Side-chain swaps in a minibinder against a cytoplasmic protein

Target (a cytoplasmic protein, possibly a single domain of it): MEYSQEMKNRLKRLEGQVRGVIRMMEEEKHCKDVVTQLSAVRSAVDRAMGYIVAKNLESCIREANEEGRNAEEAIQEAVNMIVKSR

Starting binder: SNIELRDLLIELLESRDPSVVFLILVVVAYLANRVRRSSGGSSGSGYFTEDEYREYMKIVDDNYDDEEVWPEIAEHLLRYLNELIRELESQ

Modelled complex:
Amino acid sequence: MEYSQEMKNRLKRLEGQVRGVIRMMEEEKHCKDVVTQLSAVRSAVDRAMGYIVAKNLESCIREANEEGRNAEEAIQEAVNMIVKSR
Amino acid sequence: SNIELRDLLIELLESRDPSVVFLILVVVAYLANRVRRSSGGSSGSGYFTEDEYREYMKIVDDNYDDEEVWPEIAEHLLRYLNELIRELESQ
């Protein structure tokens, strides 16, 4: 799959968030604050994964439409991918 | 079938996982396109235009962590989904 710059930028933002958590640990922040920030990182990962899967499905549907095929199998596969990653 | 797809998407919406919204937007756009094609390309029956799709993607991207916005988006998409399936089944 060819990945857009937008997809990569979402991961680059995540990288910065992870580095921020490391800095919080180095500054000896309270455990609750570190875990709260890690929870935000986890949520951002889930959103990035959902976005990537959705953009891939969008491309698959576009191809199916151009070829006169329905996209139900691609939709089912995308749904299964999201469900299994949870 | 259209009903199986609807039931699957409803199940995903009930999970309250915000990552699912991007997927649902793509599927709703797909179904809206099918409705427009079945009705002979009438612009008056467009439920989910390409402009609306882009706006919803941006709204989700900008408001992903807003607990007040997410339930409203999900409810709106559910209404669109039910309406689109109804239209496809009437054909």
């Amino acid at each position: 799959m060819e990945y857009s710059q937008e997809m990569k930028n979402r991961l680059k933002r995540l990288e910065g968030q992870v580095r921020g958590v490391i800095r919080m640990m180095e500054e000896e922040k309270h455990c609750k604050d570190v875990v709260t920030q890690l929870s935000a990182v986890r949520s951002a990962v889930d959103r990035a994964m959902g976005y990537i899967v959705a953009k891939n499905l969008e491309s698959c549907i576009r191809e199916a439409n151009e070829e006169g095929r329905n996209a139900e199998e691609a939709i089912q596969e995308a749904v299964n991918m999201i469900v299994k990653s949870r | 079938s259209n009903i199986e797809l609807r039931d699957l998407l409803i199940e995903l919406l009930e999970s309250r996982d915000p990552s699912v919204v991007f997927l649902i937007l793509v599927v709703v756009a797909y179904l809206a396109n099918r409705v427009r094609r079945s009705s002979g390309g009438s612009s008056g029956s467009g439920y989910f235009t390409e402009d609306e799709y882009r706006e919803y993607m941006k709204i989700v991207d900008d408001n992903y962590d807003d607990e007040e916005v997410w339930p409203e988006i999900a409810e709106h998409l559910l209404r669109y989904l039910n309406e689109l399936i109804r239209e496809l089944e009437s054909q």

All structures and binding outcomes below were predicted by computer rather than measured.

Round 1. With L to F at position 12 and F to I at position 22, the binder was predicted to hold the target more loosely than the starting design did. Its L12 had rested against target V79, and its F22 against G50 and Y51. The variant could not be placed reliably, so neither swap could be singled out.

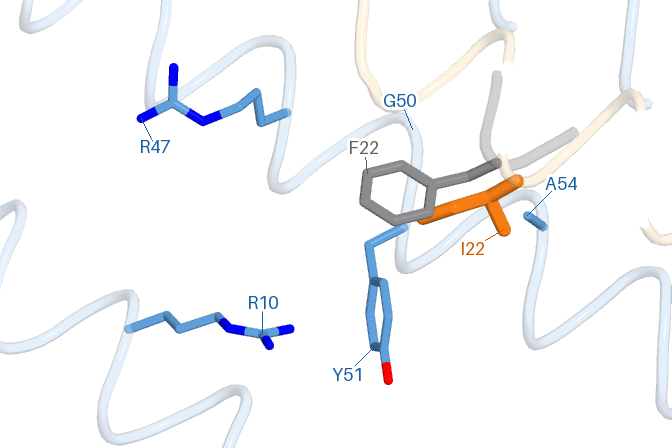
F to I at position 22 near target G50 and Y51, with the old side chain gray, the new one orange and target residues blue. In every panel, a dashed line is a polar contact in that particular model; a bond that most other predictions lack is treated as absent in the text.

Round 2. When L to F at position 12 was paired with F to L at position 22, predicted recognition deteriorated sharply. The binding position was again uncertain. Both rounds shared the bulkier F12, which may have fitted poorly beside target V79, although it was never tested alone.

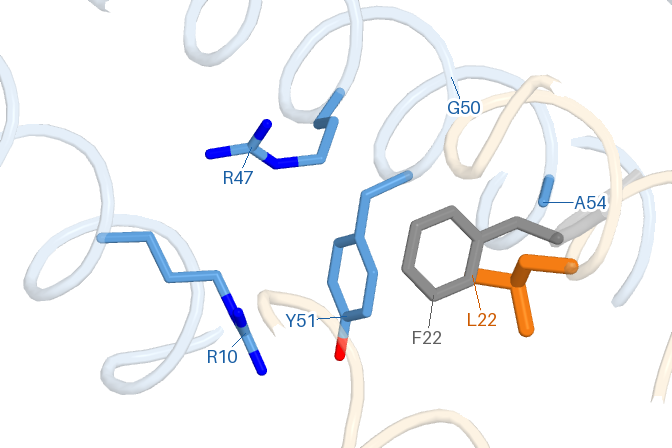
F to L at position 22, with target G50, Y51 and A54.

Round 3. The swaps N to L at position 2, V to T at position 26 and M to P at position 57 sent computed affinity down. Binder N2 had no stable contact, V26 had met target A54, L57 and E58, and M57 had met Y51. No dependable complex emerged. Threonine may have been too polar for its partly hydrophobic site, and proline may have disrupted the third helix.

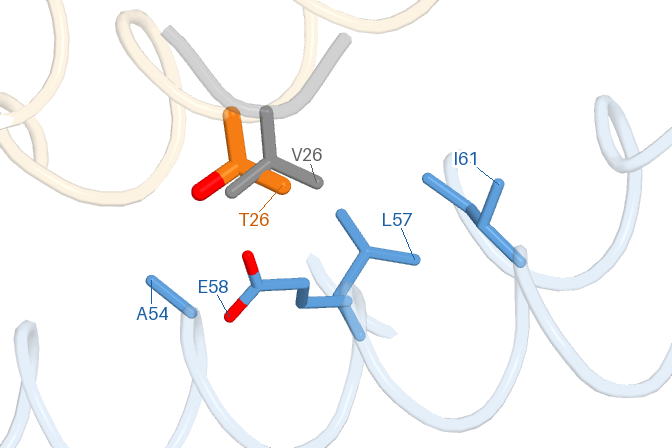
V to T at position 26, with target A54, L57 and E58.

Round 4. Carrying S to Q at position 15, V to L at position 26 and Y to W at position 64, the binder was modelled as gripping more loosely. The swaps affected a hydrogen bond to target R86, the packing around A54 and L57, and a contact with R47, respectively. With the new arrangement unresolved, the cause remained unclear.

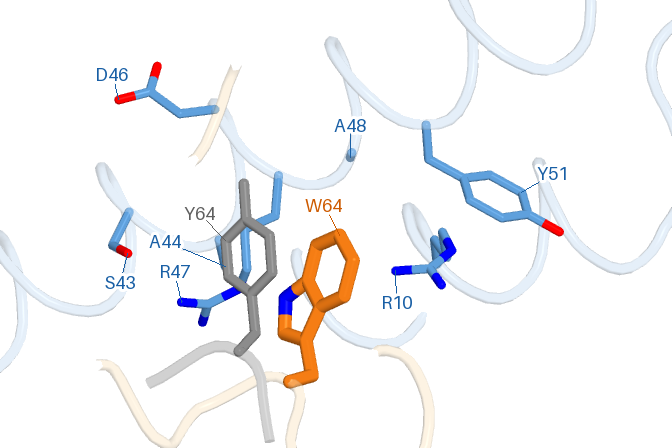
Y to W at position 64, overlaid on the earlier pose, with target R10, R47 and Y51.

Round 5. Once D to G at position 17 and Y to F at position 64 were made, expected recognition worsened greatly. Binder D17 had formed a salt bridge with target R86, and Y64 had lain against R47. No reliable placement was found, but glycine could not have kept that charge pairing, a plausible part of the cost.

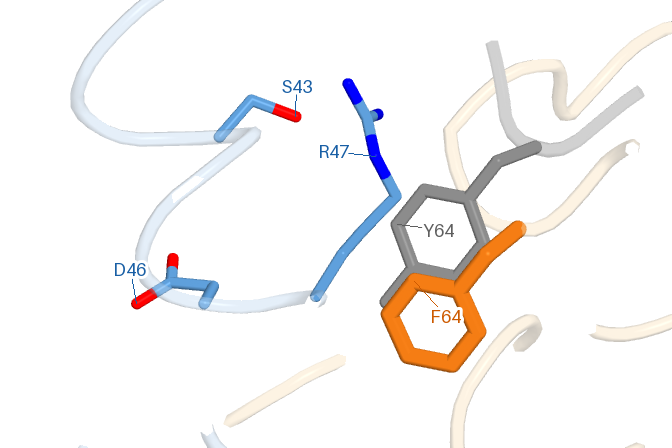
Y to F at position 64, overlaid on the earlier pose, with target S43, D46 and R47.

Round 6. For R to N at position 37, M to Y at position 57 and D to E at position 65, predicted affinity fell steeply. Binder M57 had packed against target Y51, whereas R37 only grazed N65 and D65 had no lasting partner. These sparse contacts did not explain the loss, and the variant's position was uncertain.

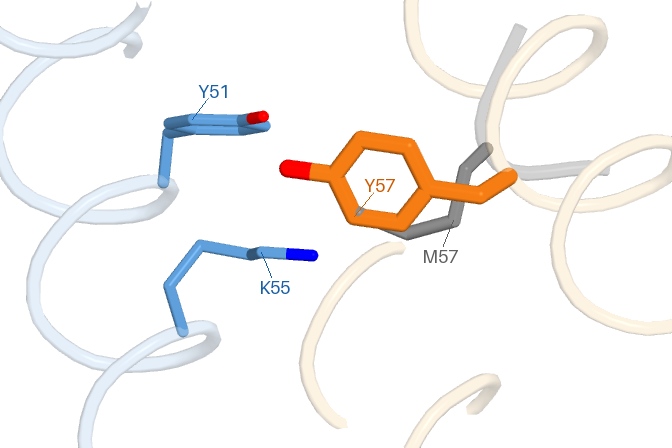
M to Y at position 57, overlaid on the earlier pose, with target Y51 and K55.

Round 7. With F to L at position 22, V to I at position 27 and Y to W at position 64, the binder was predicted to hold more tightly and became the running best. Binder L22 kept target Y51 but released G50, and I27 stayed on I75. Where Y64 had met only R47, W64 reached M7, R10, R47, A48 and Y51, with a backbone hydrogen bond to R47. Elsewhere, binder L12 moved from target V79 to V83, P18 met R47, and D17 approached the like-charged D46. The broad indole ring plausibly helped, but both W64 and L22 had appeared in weaker variants, so credit belonged to the combination.

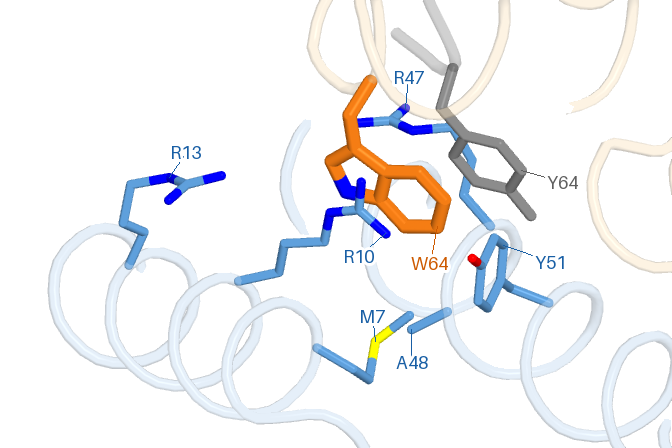
Y to W at position 64, with the old binder overlaid on the new pose beside target M7, R10, R47, A48 and Y51.

Round 8. After L to I at position 9 and D to N at position 17, modelled recognition deteriorated relative to the new running best. Binder position 9, previously without a steady partner, now brushed target V79. Binder N17 still lay against R86 but lost the salt bridge, along with the repulsion from D46. The attraction may have been worth more than the repulsion cost.

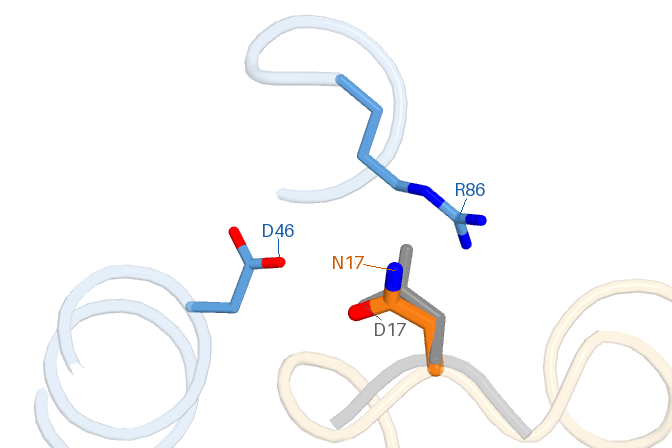
D to N at position 17, with target D46 and R86.

Round 9. The swaps L to F at position 23, M to L at position 57 and D to S at position 65 drove computed affinity far down. Binder L23 had nestled against target A78, V79 and I82, M57 had skimmed Y51 and K55, and D65 had paired with R13. The complex was unresolved; crowding by phenylalanine and loss of the acid were both possible causes.

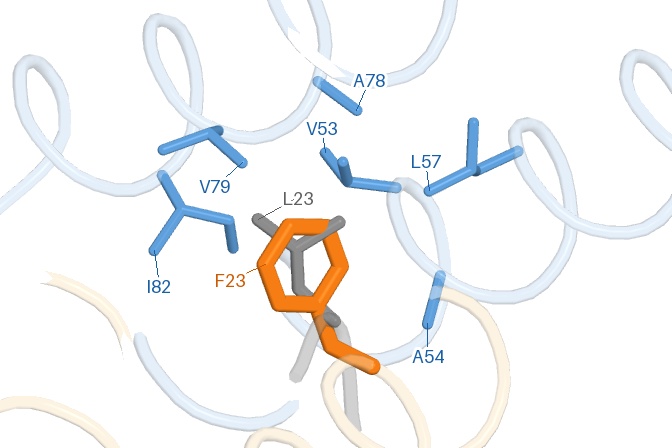
L to F at position 23, with target A78, V79 and I82.

Round 10. Given L to V at position 12 and R to Y at position 34, the binder was expected to bind more loosely. Its L12 had packed against target V83 and R86, but the shorter valine only grazed R86. Tyrosine found nothing to replace the salt bridge from binder R34 to target E72, and the hydrogen bond from binder S15 to R86 also disappeared. Both reach and charge pairing seemed to suffer.

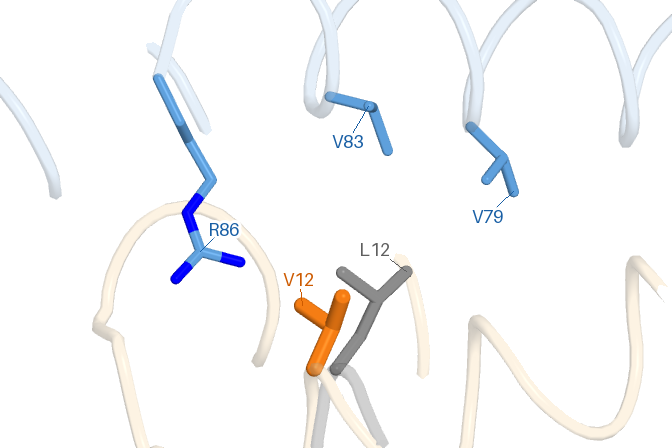
L to V at position 12, with target V79, V83 and R86.

Round 11. When S to L at position 19, W to Y at position 64 and E to F at position 67 were introduced, predicted recognition deteriorated severely. Binder S19 had sat against target D46, W64 had spanned the patch around R47, and E67 had lightly touched A40, S43 and R47. No trustworthy placement resulted. Leucine may have crowded D46 while tyrosine covered less surface.

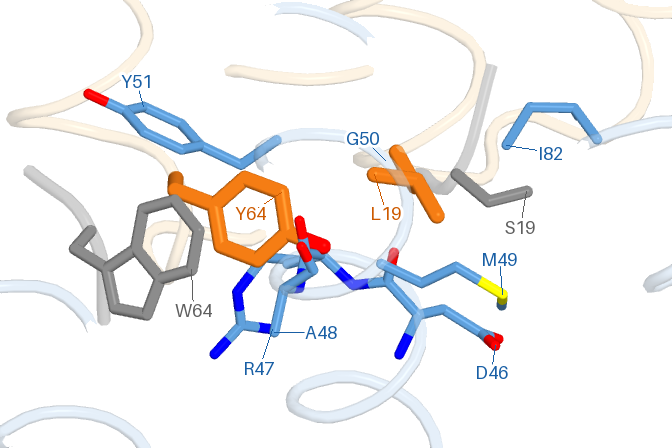
W to Y at position 64 and S to L at position 19, overlaid on the earlier pose, with target D46, R47 and Y51.

Round 12. For V to E at position 60 and D to H at position 65, modelled affinity dropped a long way. Binder position 60, formerly without a stable contact, just reached target R10. Histidine gave up the salt bridge to R13 and only brushed R47, while binder W64 lost M7 and Y51. New packing by binder L5, S19 and L22 apparently did not compensate.

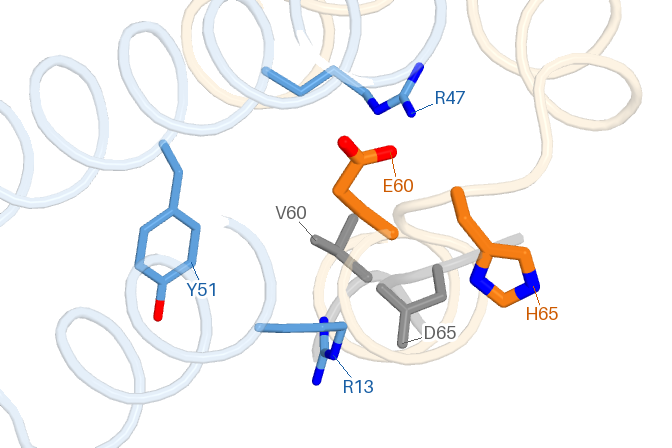
D to H at position 65 and V to E at position 60, with target R13, R47 and Y51.

Round 13. With S to G at position 19 and M to F at position 57, the binder was predicted to hold more tightly, and both swaps entered the running best. Where serine had pressed on target D46, glycine lightly touched D46, G50, I82 and R86. Binder F57 turned glancing contacts with Y51 and K55 into proper packing. Binder D61 gained a backbone hydrogen bond to target R10, while S15 lost its bond to R86. Glycine may have allowed a closer fit and the ring better coverage, but their effects were not separated.

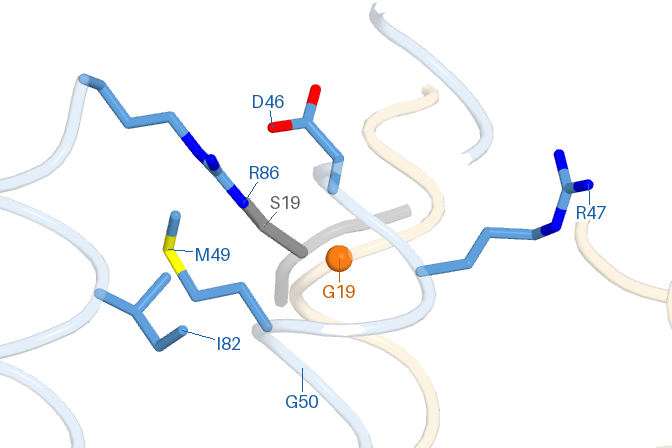
S to G at position 19, with target D46, G50, I82 and R86.

Round 14. Once L to P at position 22 and L to F at position 23 were made, expected recognition worsened greatly. The binder shifted, and position 22 exchanged target Y51 for G50. Binder L23 had contacted V53, L57, A78, V79 and I82; F23 kept only I82 and turned toward D46, M49 and G50. Hydrogen bonds to target E58 and R10 were lost. The ring probably fitted the hydrophobic pocket poorly, and proline may have distorted the helix.

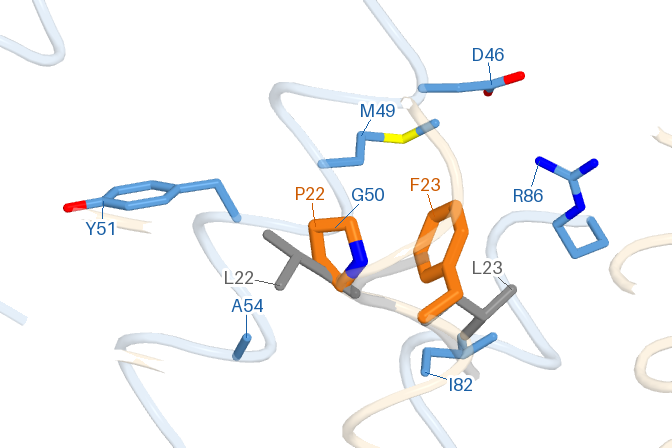
L to P at position 22 and L to F at position 23, with the old binder overlaid on the new pose beside target G50, Y51 and I82.

Round 15. The swaps L to I at position 23 and I to M at position 27 lowered computed affinity substantially. Binder M27 still met target I75, but I23 retained only I82 from leucine's pocket. Binder D61 lost its backbone hydrogen bond to R10, and D65 its salt bridge to R47. Isoleucine branches closer to the backbone than leucine, suggesting that shape mattered here as well as hydrophobicity.

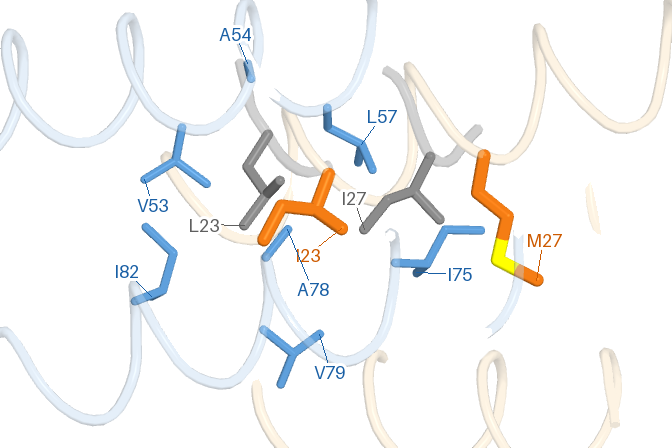
L to I at position 23 and I to M at position 27, with target L57, I75, V79 and I82.

Round 16. Bearing P to W at position 18, Y to I at position 30 and D to Q at position 65, the binder was modelled as gripping far more loosely. Its P18 had met target R47, and D65 had paired with R13 and R47. Its Y30 had packed against I61, A71 and I75 and hydrogen-bonded to the A71 backbone. Although the complex was unresolved, isoleucine lacked that hydroxyl and glutamine that charge.

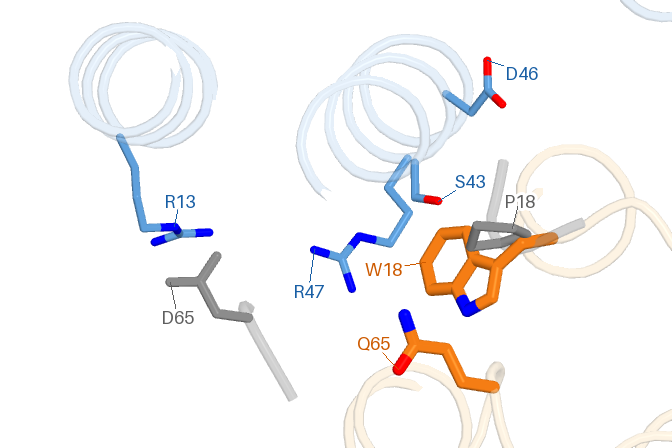
P to W at position 18 and D to Q at position 65, with target R13 and R47.

Round 17. After N to S at position 33 and W to Y at position 64, predicted recognition deteriorated. Binder position 33 went from no steady contact to grazing target N65, while Y64 retained only R47 from tryptophan's broad footprint. Binder L12, P18 and L23 also lost contacts, though L5, V20 and R37 gained some. The smaller ring was the likelier cause, but was not tested alone.

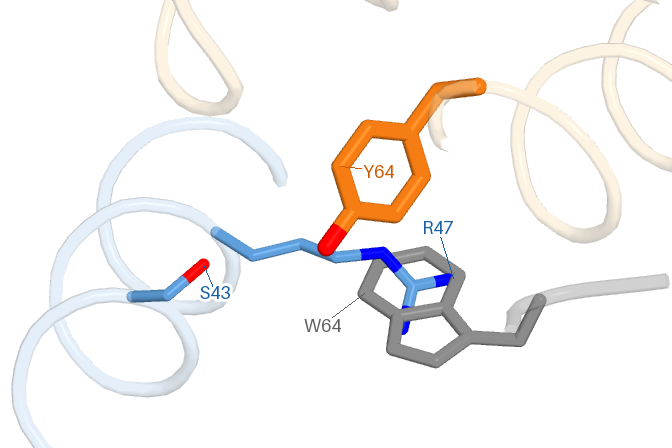
W to Y at position 64, with the old binder overlaid on the new pose beside target S43 and R47.

Round 18. For D to T at position 17, L to K at position 23 and I to L at position 27, computed affinity fell heavily. The original residues had contacted target R86, the pocket around V79, and I75, respectively. No reliable placement emerged. Removing a salt bridge while putting a charge at a hydrophobic site probably contributed.

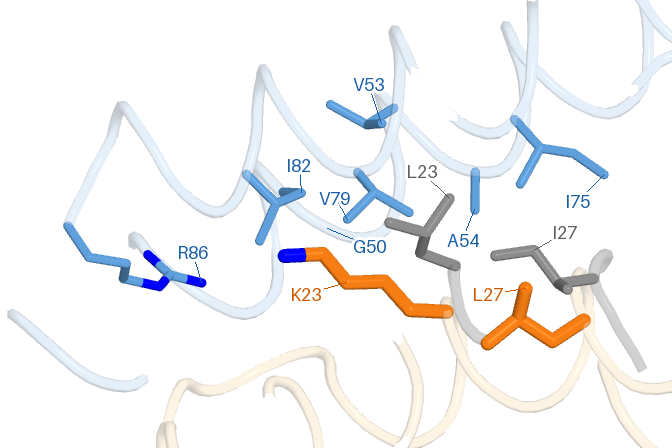
L to K at position 23 and I to L at position 27, overlaid on the earlier pose, with target I75, V79 and I82.

The best design overall came from round 13 and carried G19, L22, I27, F57 and W64. It was predicted to bind far better than the starting binder, with a confidently modelled interface.

Final binder: SNIELRDLLIELLESRDPGVVLLILVIVAYLANRVRRSSGGSSGSGYFTEDEYREYFKIVDDNWDDEEVWPEIAEHLLRYLNELIRELESQ

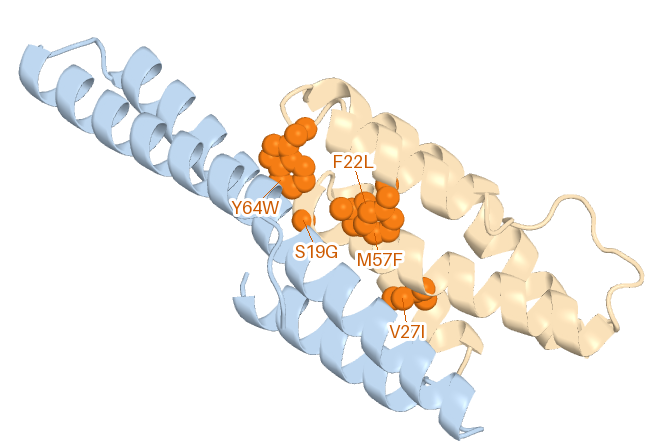
The final complex, with the target pale blue, the binder pale orange and side chains differing from the start as orange spheres.

Since every round combined swaps, preferences at single positions remained inferences. The predictions favored a hydrophobic core on the binder's second helix: leucine at 23 in the pocket of target V53, L57, A78, V79 and I82, flanked by aliphatic L22, V26 and I27, with Y30 packing and hydrogen-bonding at target A71. Binder L8 and L12 extended this surface to target V79 and V83. The best model also had glycine at 19, phenylalanine at 57 against target Y51 and K55, and tryptophan at 64 across the patch around R47.

Around that core, the predictions favored complementary polar groups: binder D17, D61 and D65 facing target R86, R10 and R13/R47, binder R34 facing E72, and binder Y53 hydrogen-bonding to E58. They disfavored variants that removed the acids at 17 or 65, replaced L12, L23 or V26, shrank W64, or put proline at helical positions 22 or 57.